Biochemist: What is the target, and where does the binder sit?

Structural biologist: It is the protein with UniProt accession O67189. The binder, a nanobody, covers a mostly helical site where hydrophobic patches lie among many lysines. Every structure and binding outcome here is predicted rather than measured.

Biochemist: Here is the target: METTIFQFQKTFFTKPPKERVFVLHGEEQYLIRTFLSKLKEKYGENYTVLWGDEISEEEFYTALSETSIFGGSKEKAVVIYNFGDFLKKLGRKKKEKERLIKVLRNVKSNYVFIVYDAKLQKQELSSEPLKSVASFGGIVVANRLSKERIKQLVLKKFKEKGINVENDALEYLLQLTGYNLMELKLEVEKLIDYASEKKILTLDEVKRVAFSVSENVNVFEFVDLLLLKDYEKALKVLDSLISFGIHPLQIMKILSSYALKLYTLKRLEEKGEDLNKAMESVGIKNNFLKMKFKSYLKANSKEDLKNLILSLQRIDAFSKLYFQDTVQLLRDFLTSRLEREVVKNTSHGG

And the starting nanobody: QLQLVETGGGLVKPGGSLRLSCVVSGFTFSDYEMAWVRQAPGKELEWVSDISSSGDYTYYEDSVKGRFTISTDNAKNTLYLQMSSLKPEDTAVYYCARDDFWSGSPFDYWGQGTQVTVSS

Structure prediction before any mutation:
Amino acid sequence: METTIFQFQKTFFTKPPKERVFVLHGEEQYLIRTFLSKLKEKYGENYTVLWGDEISEEEFYTALSETSIFGGSKEKAVVIYNFGDFLKKLGRKKKEKERLIKVLRNVKSNYVFIVYDAKLQKQELSSEPLKSVASFGGIVVANRLSKERIKQLVLKKFKEKGINVENDALEYLLQLTGYNLMELKLEVEKLIDYASEKKILTLDEVKRVAFSVSENVNVFEFVDLLLLKDYEKALKVLDSLISFGIHPLQIMKILSSYALKLYTLKRLEEKGEDLNKAMESVGIKNNFLKMKFKSYLKANSKEDLKNLILSLQRIDAFSKLYFQDTVQLLRDFLTSRLEREVVKNTSHGG
Amino acid sequence: QLQLVETGGGLVKPGGSLRLSCVVSGFTFSDYEMAWVRQAPGKELEWVSDISSSGDYTYYEDSVKGRFTISTDNAKNTLYLQMSSLKPEDTAVYYCARDDFWSGSPFDYWGQGTQVTVSS
Repeated sequence: METTIFQFQKTFFTKPPKERVFVLHGEEQYLIRTFLSKLKEKYGENYTVLWGDEISEEEFYTALSETSIFGGSKEKAVVIYNFGDFLKKLGRKKKEKERLIKVLRNVKSNYVFIVYDAKLQKQELSSEPLKSVASFGGIVVANRLSKERIKQLVLKKFKEKGINVENDALEYLLQLTGYNLMELKLEVEKLIDYASEKKILTLDEVKRVAFSVSENVNVFEFVDLLLLKDYEKALKVLDSLISFGIHPLQIMKILSSYALKLYTLKRLEEKGEDLNKAMESVGIKNNFLKMKFKSYLKANSKEDLKNLILSLQRIDAFSKLYFQDTVQLLRDFLTSRLEREVVKNTSHGG
Repeated sequence: QLQLVETGGGLVKPGGSLRLSCVVSGFTFSDYEMAWVRQAPGKELEWVSDISSSGDYTYYEDSVKGRFTISTDNAKNTLYLQMSSLKPEDTAVYYCARDDFWSGSPFDYWGQGTQVTVSS
């Protein structure tokens, strides 16, 4: 079957379908996240997450099979991330792909949710194994909400709290986040807390508060401090993020994304490309972000960015290969950089 | 224990009017945003209108703007949809739904629906 996330949520939690395997994909990732959050609430300890880039083929099939001769475990919800990476591990081996499809078709007692972090193209949905999943299971799409609908949701939330948001402040917030609902949720919550007594938000206040005052999270503040080489403050913000329960892989993902974009911009500048066009080509369209990236480019040489990318790749590999604590590896990286800056400053000023 | 019960559907001629009601129980009505969502035959669910928990502001899908009015009566735990200038395209099952969008639970609870049929 093929359906939308809202239709699926309505039916799944009232009268669960006979199908057992579902693909979740789409542009509106917030809606997928909220569905999975409700799923986790329903299944509790029977909610299982598999990472396709980390799990062995044998562990994957065991998690799906539920073939215990003693009646097995209770019904579980198995959520699979990075399924594309798992498919790459299987490679071009036709027998292994056919085995995967057979296992997915024969899921009887669990629900299996294959989660994608983007909207799948028609070609991908028409390819195995997803073509077969569409036949015996379901494809669930989370379509993007319109910009006007997103604007109304944000405005409605401020008005419910009695907060008057100036029009230019609202437009700035929407542009800053790129109408991204997950980012908007975090920033709106911060701004509501900020304005809880005065009940008004101006453009200058949104510019000051966004990405800088979050009690919940400001991963972008950490990335900003690191890229501007303020390693002492970056360490303090890192500790705050971890204490608020931010997943260290989220931090690594954003930092790696920024580092790769900056390295690409350095190469495009060497080829003589206009900086504004180059920034848009790597997805930086927001004027505030363009200003920040200009600052990052000024603070970092191409060699600095290359070394940062290599260090992040090493941290990621050590976390996965040797089961080392990603947070501690990040702290060690920052501490090493801080010590290097201290040595540099004392020898130069000395 | 949570219940949302829609009433007021029926058959109406084009240009006519209907008033849908949704009586809720099992939660504090004034703490939640509420919405009307419809499903035409063979079509997907379509958001129609929503209203803030305070009742102070409302939003409408473009095709119903100016024709439909959402409102609440907090004393009666009742959500309303006043529909006027009805068109055959408005034929659908209309659901009321609880919406806690920003807390991660968009449309987390639904009524059974009431049928609205617009035909000559």

Numbering is sequential along each chain, not by an antibody scheme. What does the nanobody mutation P106L do?

Structural biologist: Predicted affinity is about unchanged. In CDR3, leucine keeps proline's contact with target F6 and trades T34 for L31, while binder W102 loses some packing. The parent sequence, our best so far, changes only when a mutant improves on it, so proline stays.

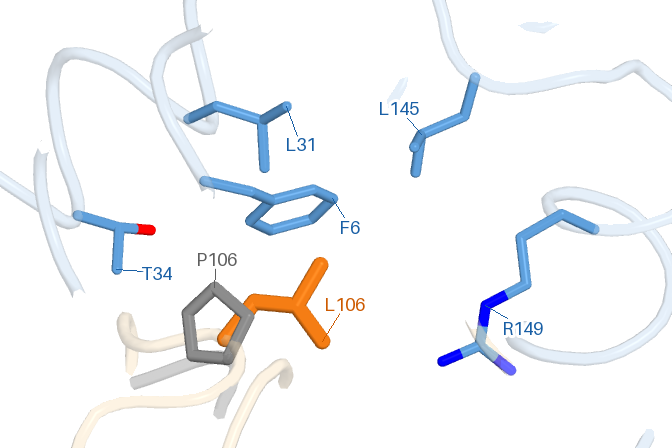
P106L near target F6, L31 and T34, with the old side chain gray, the new one orange and target residues blue. Dashes in these pictures mark polar contacts in a single prediction; the text follows the consensus of the predictions, so the two can differ.

Biochemist: What about D62N/S103E?

Structural biologist: Predicted affinity again holds level. Framework position 62 makes no steady contact either way. In CDR3, glutamate gains a salt bridge to target K157 that serine lacks, but nearby target E189 may repel it.

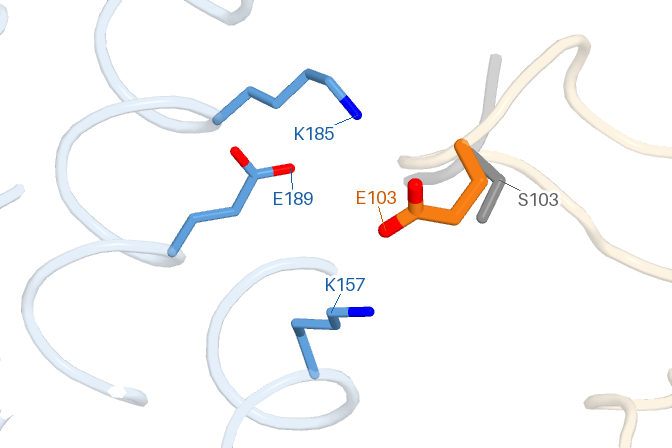
S103E beside target K157, K185 and E189.

Biochemist: And S103E alone?

Structural biologist: Predicted affinity falls slightly. This mutant cannot be placed reliably on the target, so contacts offer no explanation.

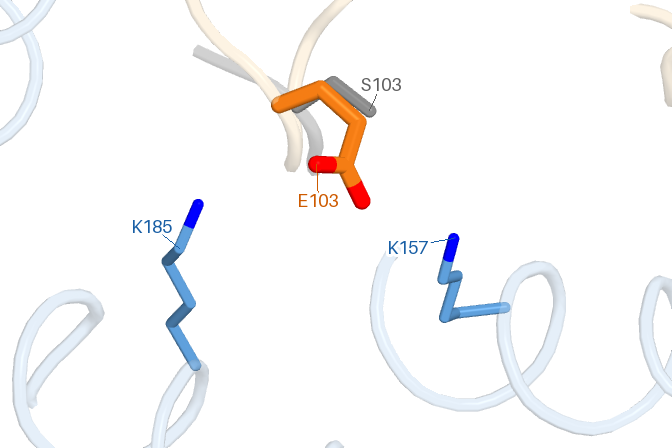
S103E with target K157 and K185.

Biochemist: How does S103E/S105E fare?

Structural biologist: It is predicted to impair binding. Neither CDR3 serine has a steady partner, and the mutant's placement is uncertain. Since S103E alone costs less, glutamate seems unwelcome at 105.

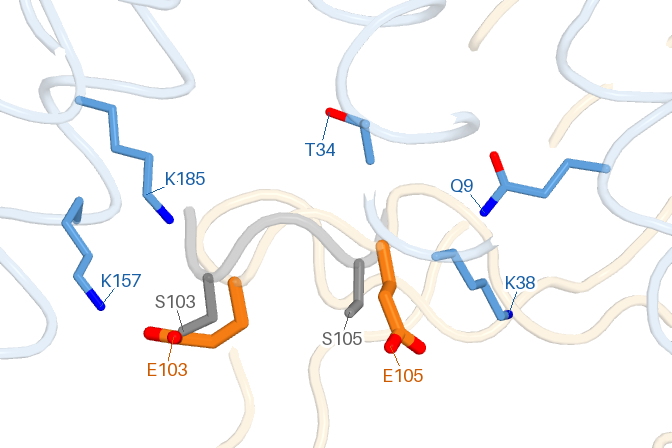
S103E/S105E near target T34, K38 and K157.

Biochemist: What happens with E33Y/S53R/Y57T/S103E?

Structural biologist: Predicted affinity rises, and this becomes the parent sequence. In CDR1, Y33 still packs against target K156 and E160, giving up a salt bridge to the first but removing a like charge beside the second. In CDR2, R53 forms a salt bridge with E160, which serine only grazes, while T57 loses most of tyrosine's packing. Binder E103 pairs with target K157. Better charge matching around E160 may help, but no mutation can be credited alone.

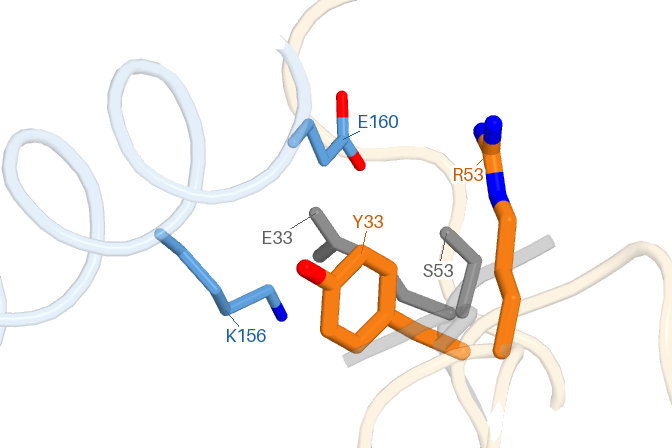
E33Y/S53R against target K156 and E160.

Biochemist: And Y33Q/T57Y/S105T on that parent sequence?

Structural biologist: It is predicted to improve binding, so all three carry forward. Q33 replaces aromatic packing with a hydrogen bond to target K156, Y57 lies against target K159 again, and T105 reaches target T34 and K38, where serine has no steady contact. Any of these could contribute.

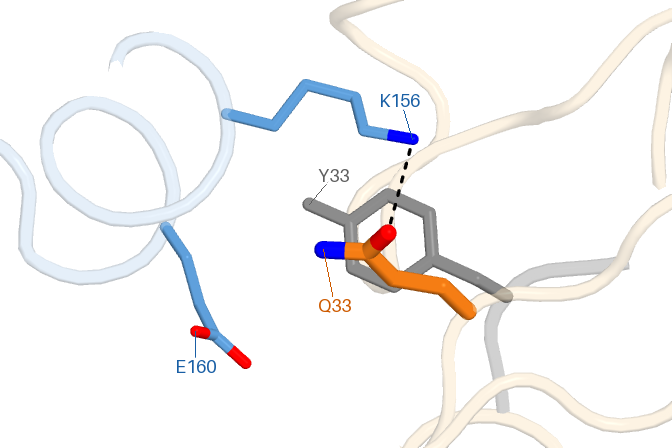
Y33Q beside target K156 and E160.

Biochemist: What does F101Y/D108Q do?

Structural biologist: Predicted affinity falls sharply, and no dependable arrangement emerges. In the parent's CDR3, F101 nestles among target Y30, L145, L153 and L181, while D108 contacts target K38. Burying a hydroxyl among leucines could be costly, though D108Q may share the blame.

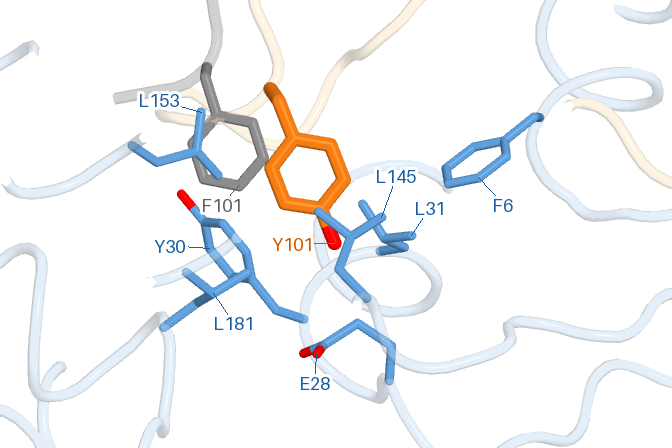
F101Y among target Y30, L145, L153 and L181.

Biochemist: How about Q33E/T105I?

Structural biologist: Predicted affinity increases, giving a new parent sequence. E33 turns the hydrogen bond to target K156 into a salt bridge. It again lies near target E160, a repulsion that binder R53 may now soften. I105 keeps threonine's contact with target K38 but not T34. The two contributions cannot be separated.

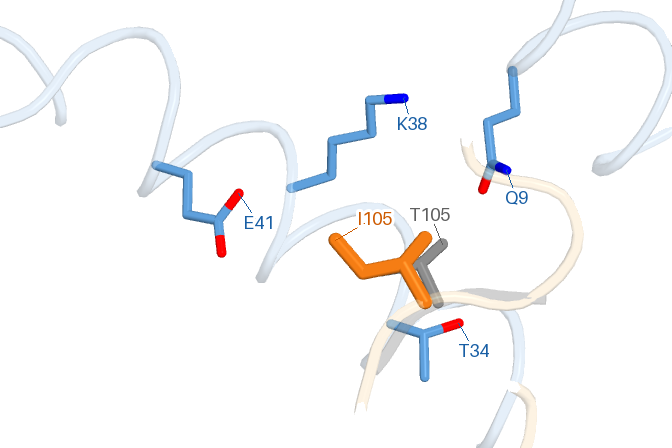
T105I near target Q9, T34 and K38.

Biochemist: And S52T?

Structural biologist: Predicted affinity probably decreases. This CDR2 residue keeps its contact with target E160 but loses K156. Farther away, binder F107 and D108 lose backbone hydrogen bonds to target Q9 and K38, so the added methyl may shift the fit.

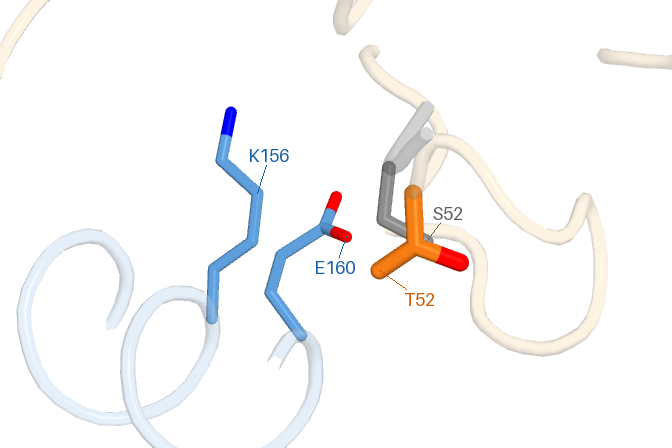
S52T beside target K156 and E160.

Biochemist: What comes of D31S/Y57T/E103Y?

Structural biologist: This mutant is predicted to impair binding. Position 31 in CDR1 has no steady partner either way, T57 loses target K159, and Y103 exchanges the salt bridge with target K157 for a hydrogen bond and packing. Binder W102 also loses its hydrogen bond to the target L153 backbone. These losses may add up.

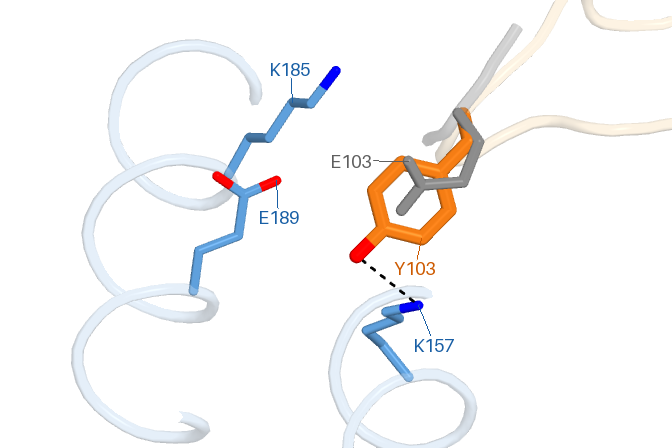
E103Y near target K157, K185 and E189.

Biochemist: What about W102D?

Structural biologist: Predicted affinity decreases steeply. This CDR3 tryptophan rests against target L153, V154, K157, L181 and K185, and donates that hydrogen bond to L153. Small, charged aspartate presumably cannot fill such a greasy pocket, and the mutant finds no convincing placement.

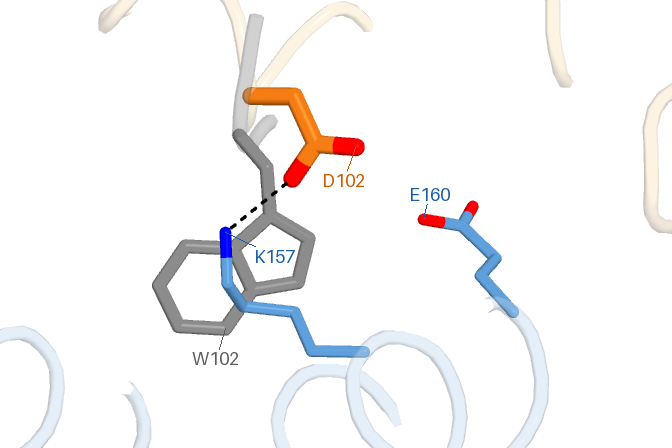
W102D near target K157 and E160, with the old binder laid onto the new pose.

Biochemist: And D31S/Y57T/E103H?

Structural biologist: Predicted affinity falls a long way. S31 remains without a partner and T57 touches target K156 and K159, but H103 only brushes target K157, and binder W102 again loses its bond to L153. Only position 103 differs from D31S/Y57T/E103Y, so histidine does worse than tyrosine here, perhaps because it replaces the salt bridge with almost nothing.

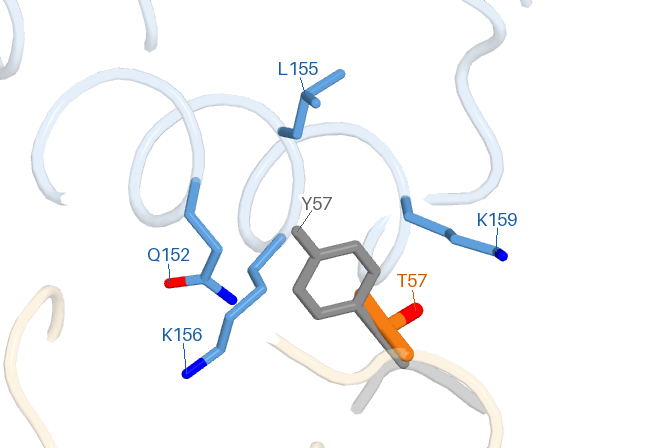
Y57T with target Q152, L155, K156 and K159.

Biochemist: How does S52T/D56E/D100T fare?

Structural biologist: It is predicted to improve binding and becomes the parent sequence. T52 again keeps only target E160, and neither 56 in CDR2 nor 100 in CDR3 has a steady contact before or after. Elsewhere, target K156 gains a salt bridge from binder D99 and packing from binder D50. Since S52T alone is probably unfavorable, its companions may help indirectly, though their contacts do not show how.

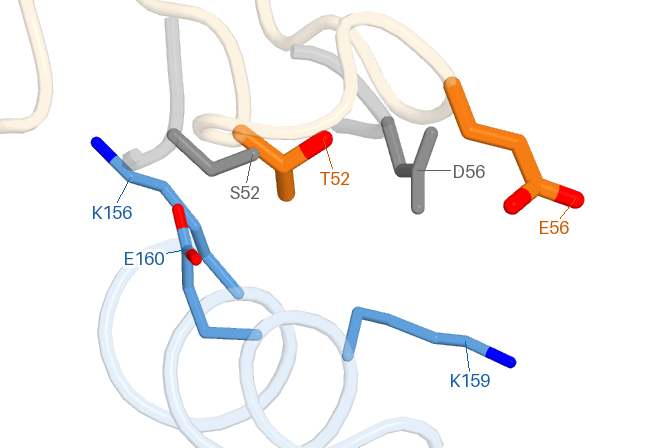
S52T/D56E near target K156, K159 and E160.

Biochemist: What does D31S/E61A/I105T do?

Structural biologist: Predicted affinity hardly moves, so the parent sequence stays. Neither position 31 nor framework position 61 engages the target. T105 loses isoleucine's contact with target F13 but hydrogen-bonds to the target T34 backbone, plausibly an even trade.

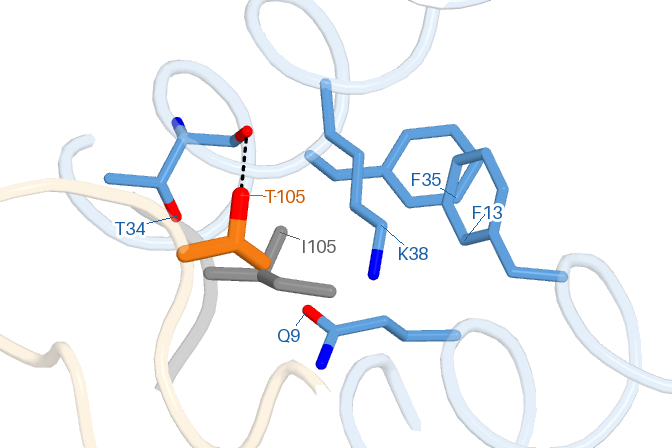
I105T among target Q9, F13, T34 and K38.

Biochemist: And W102D in this parent sequence?

Structural biologist: Again it is predicted to impair binding severely. With tryptophan gone from the pocket around target L153 and L181, the nanobody has no reliable position, and the newer mutations do not compensate.

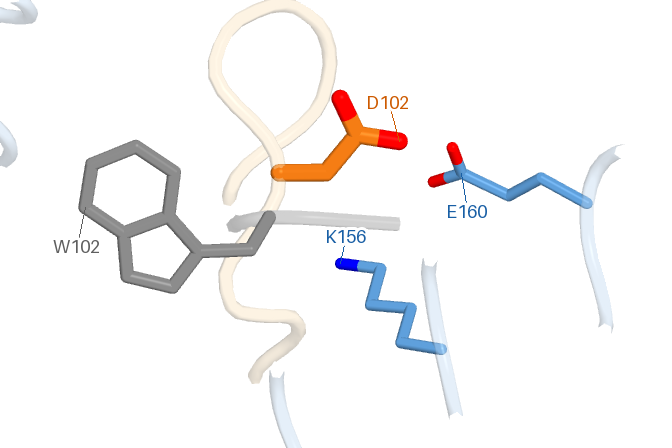
W102D near target K156 and E160, with the old binder superimposed on the new pose.

Biochemist: What about W102L/P106I?

Structural biologist: Predicted affinity decreases greatly, leaving no trustworthy model of the complex. Leucine is hydrophobic but lacks tryptophan's broad ring and side-chain hydrogen bond donor. Replacing P106, which lies against target F6 and L31, may also loosen the loop, so either mutation could be responsible.

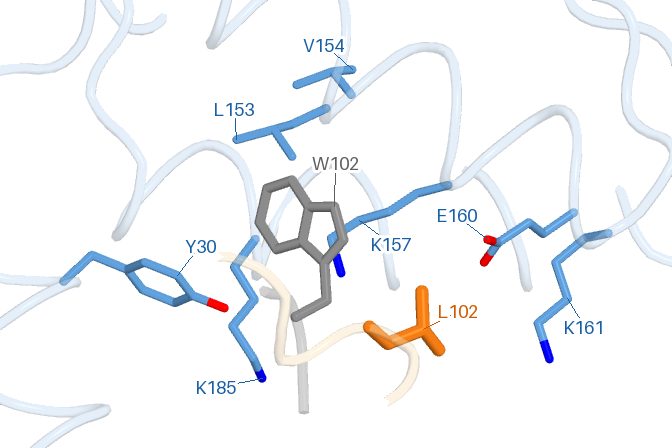
W102L with target L153, V154, K157 and K185.

Biochemist: Which design comes out best overall?

Structural biologist: The one carrying S52T/S53R/D56E/D100T/S103E/S105I, with a confidently modelled interface and predicted affinity far above the start: QLQLVETGGGLVKPGGSLRLSCVVSGFTFSDYEMAWVRQAPGKELEWVSDITRSGEYTYYEDSVKGRFTISTDNAKNTLYLQMSSLKPEDTAVYYCARDTFWEGIPFDYWGQGTQVTVSS

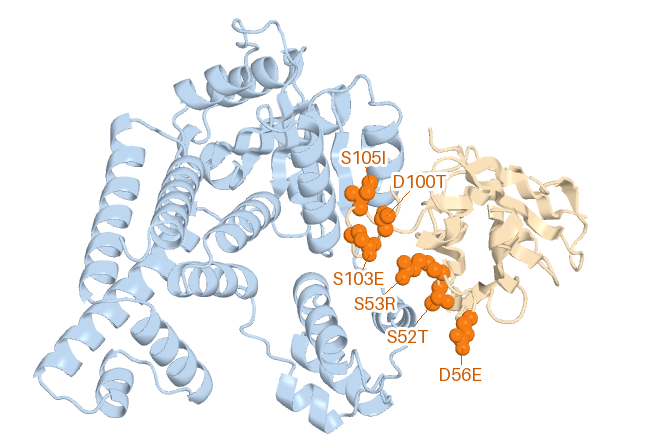
The whole final complex, target pale blue and binder pale orange, with side chains that differ from the start as orange spheres.

Biochemist: So what does this target want from a binder?

Structural biologist: The predictions favor a hydrophobic CDR3 core, with F101 and especially W102 against target L153 and L181. Binder position 105 suits isoleucine or threonine, and 106 takes proline or, in the starting background, leucine.

Around that core they favor matched charges: binder E33, D50 and D99 at target K156, binder R53 at target E160, and binder E103 at target K157, with binder Y57 along target K159. The gains all come from combinations, and S103E alone does not help.

They argue against aspartate at 102, glutamate at 105 and histidine at 103, and against the pairs F101Y/D108Q and W102L/P106I, which both alter the aromatic core.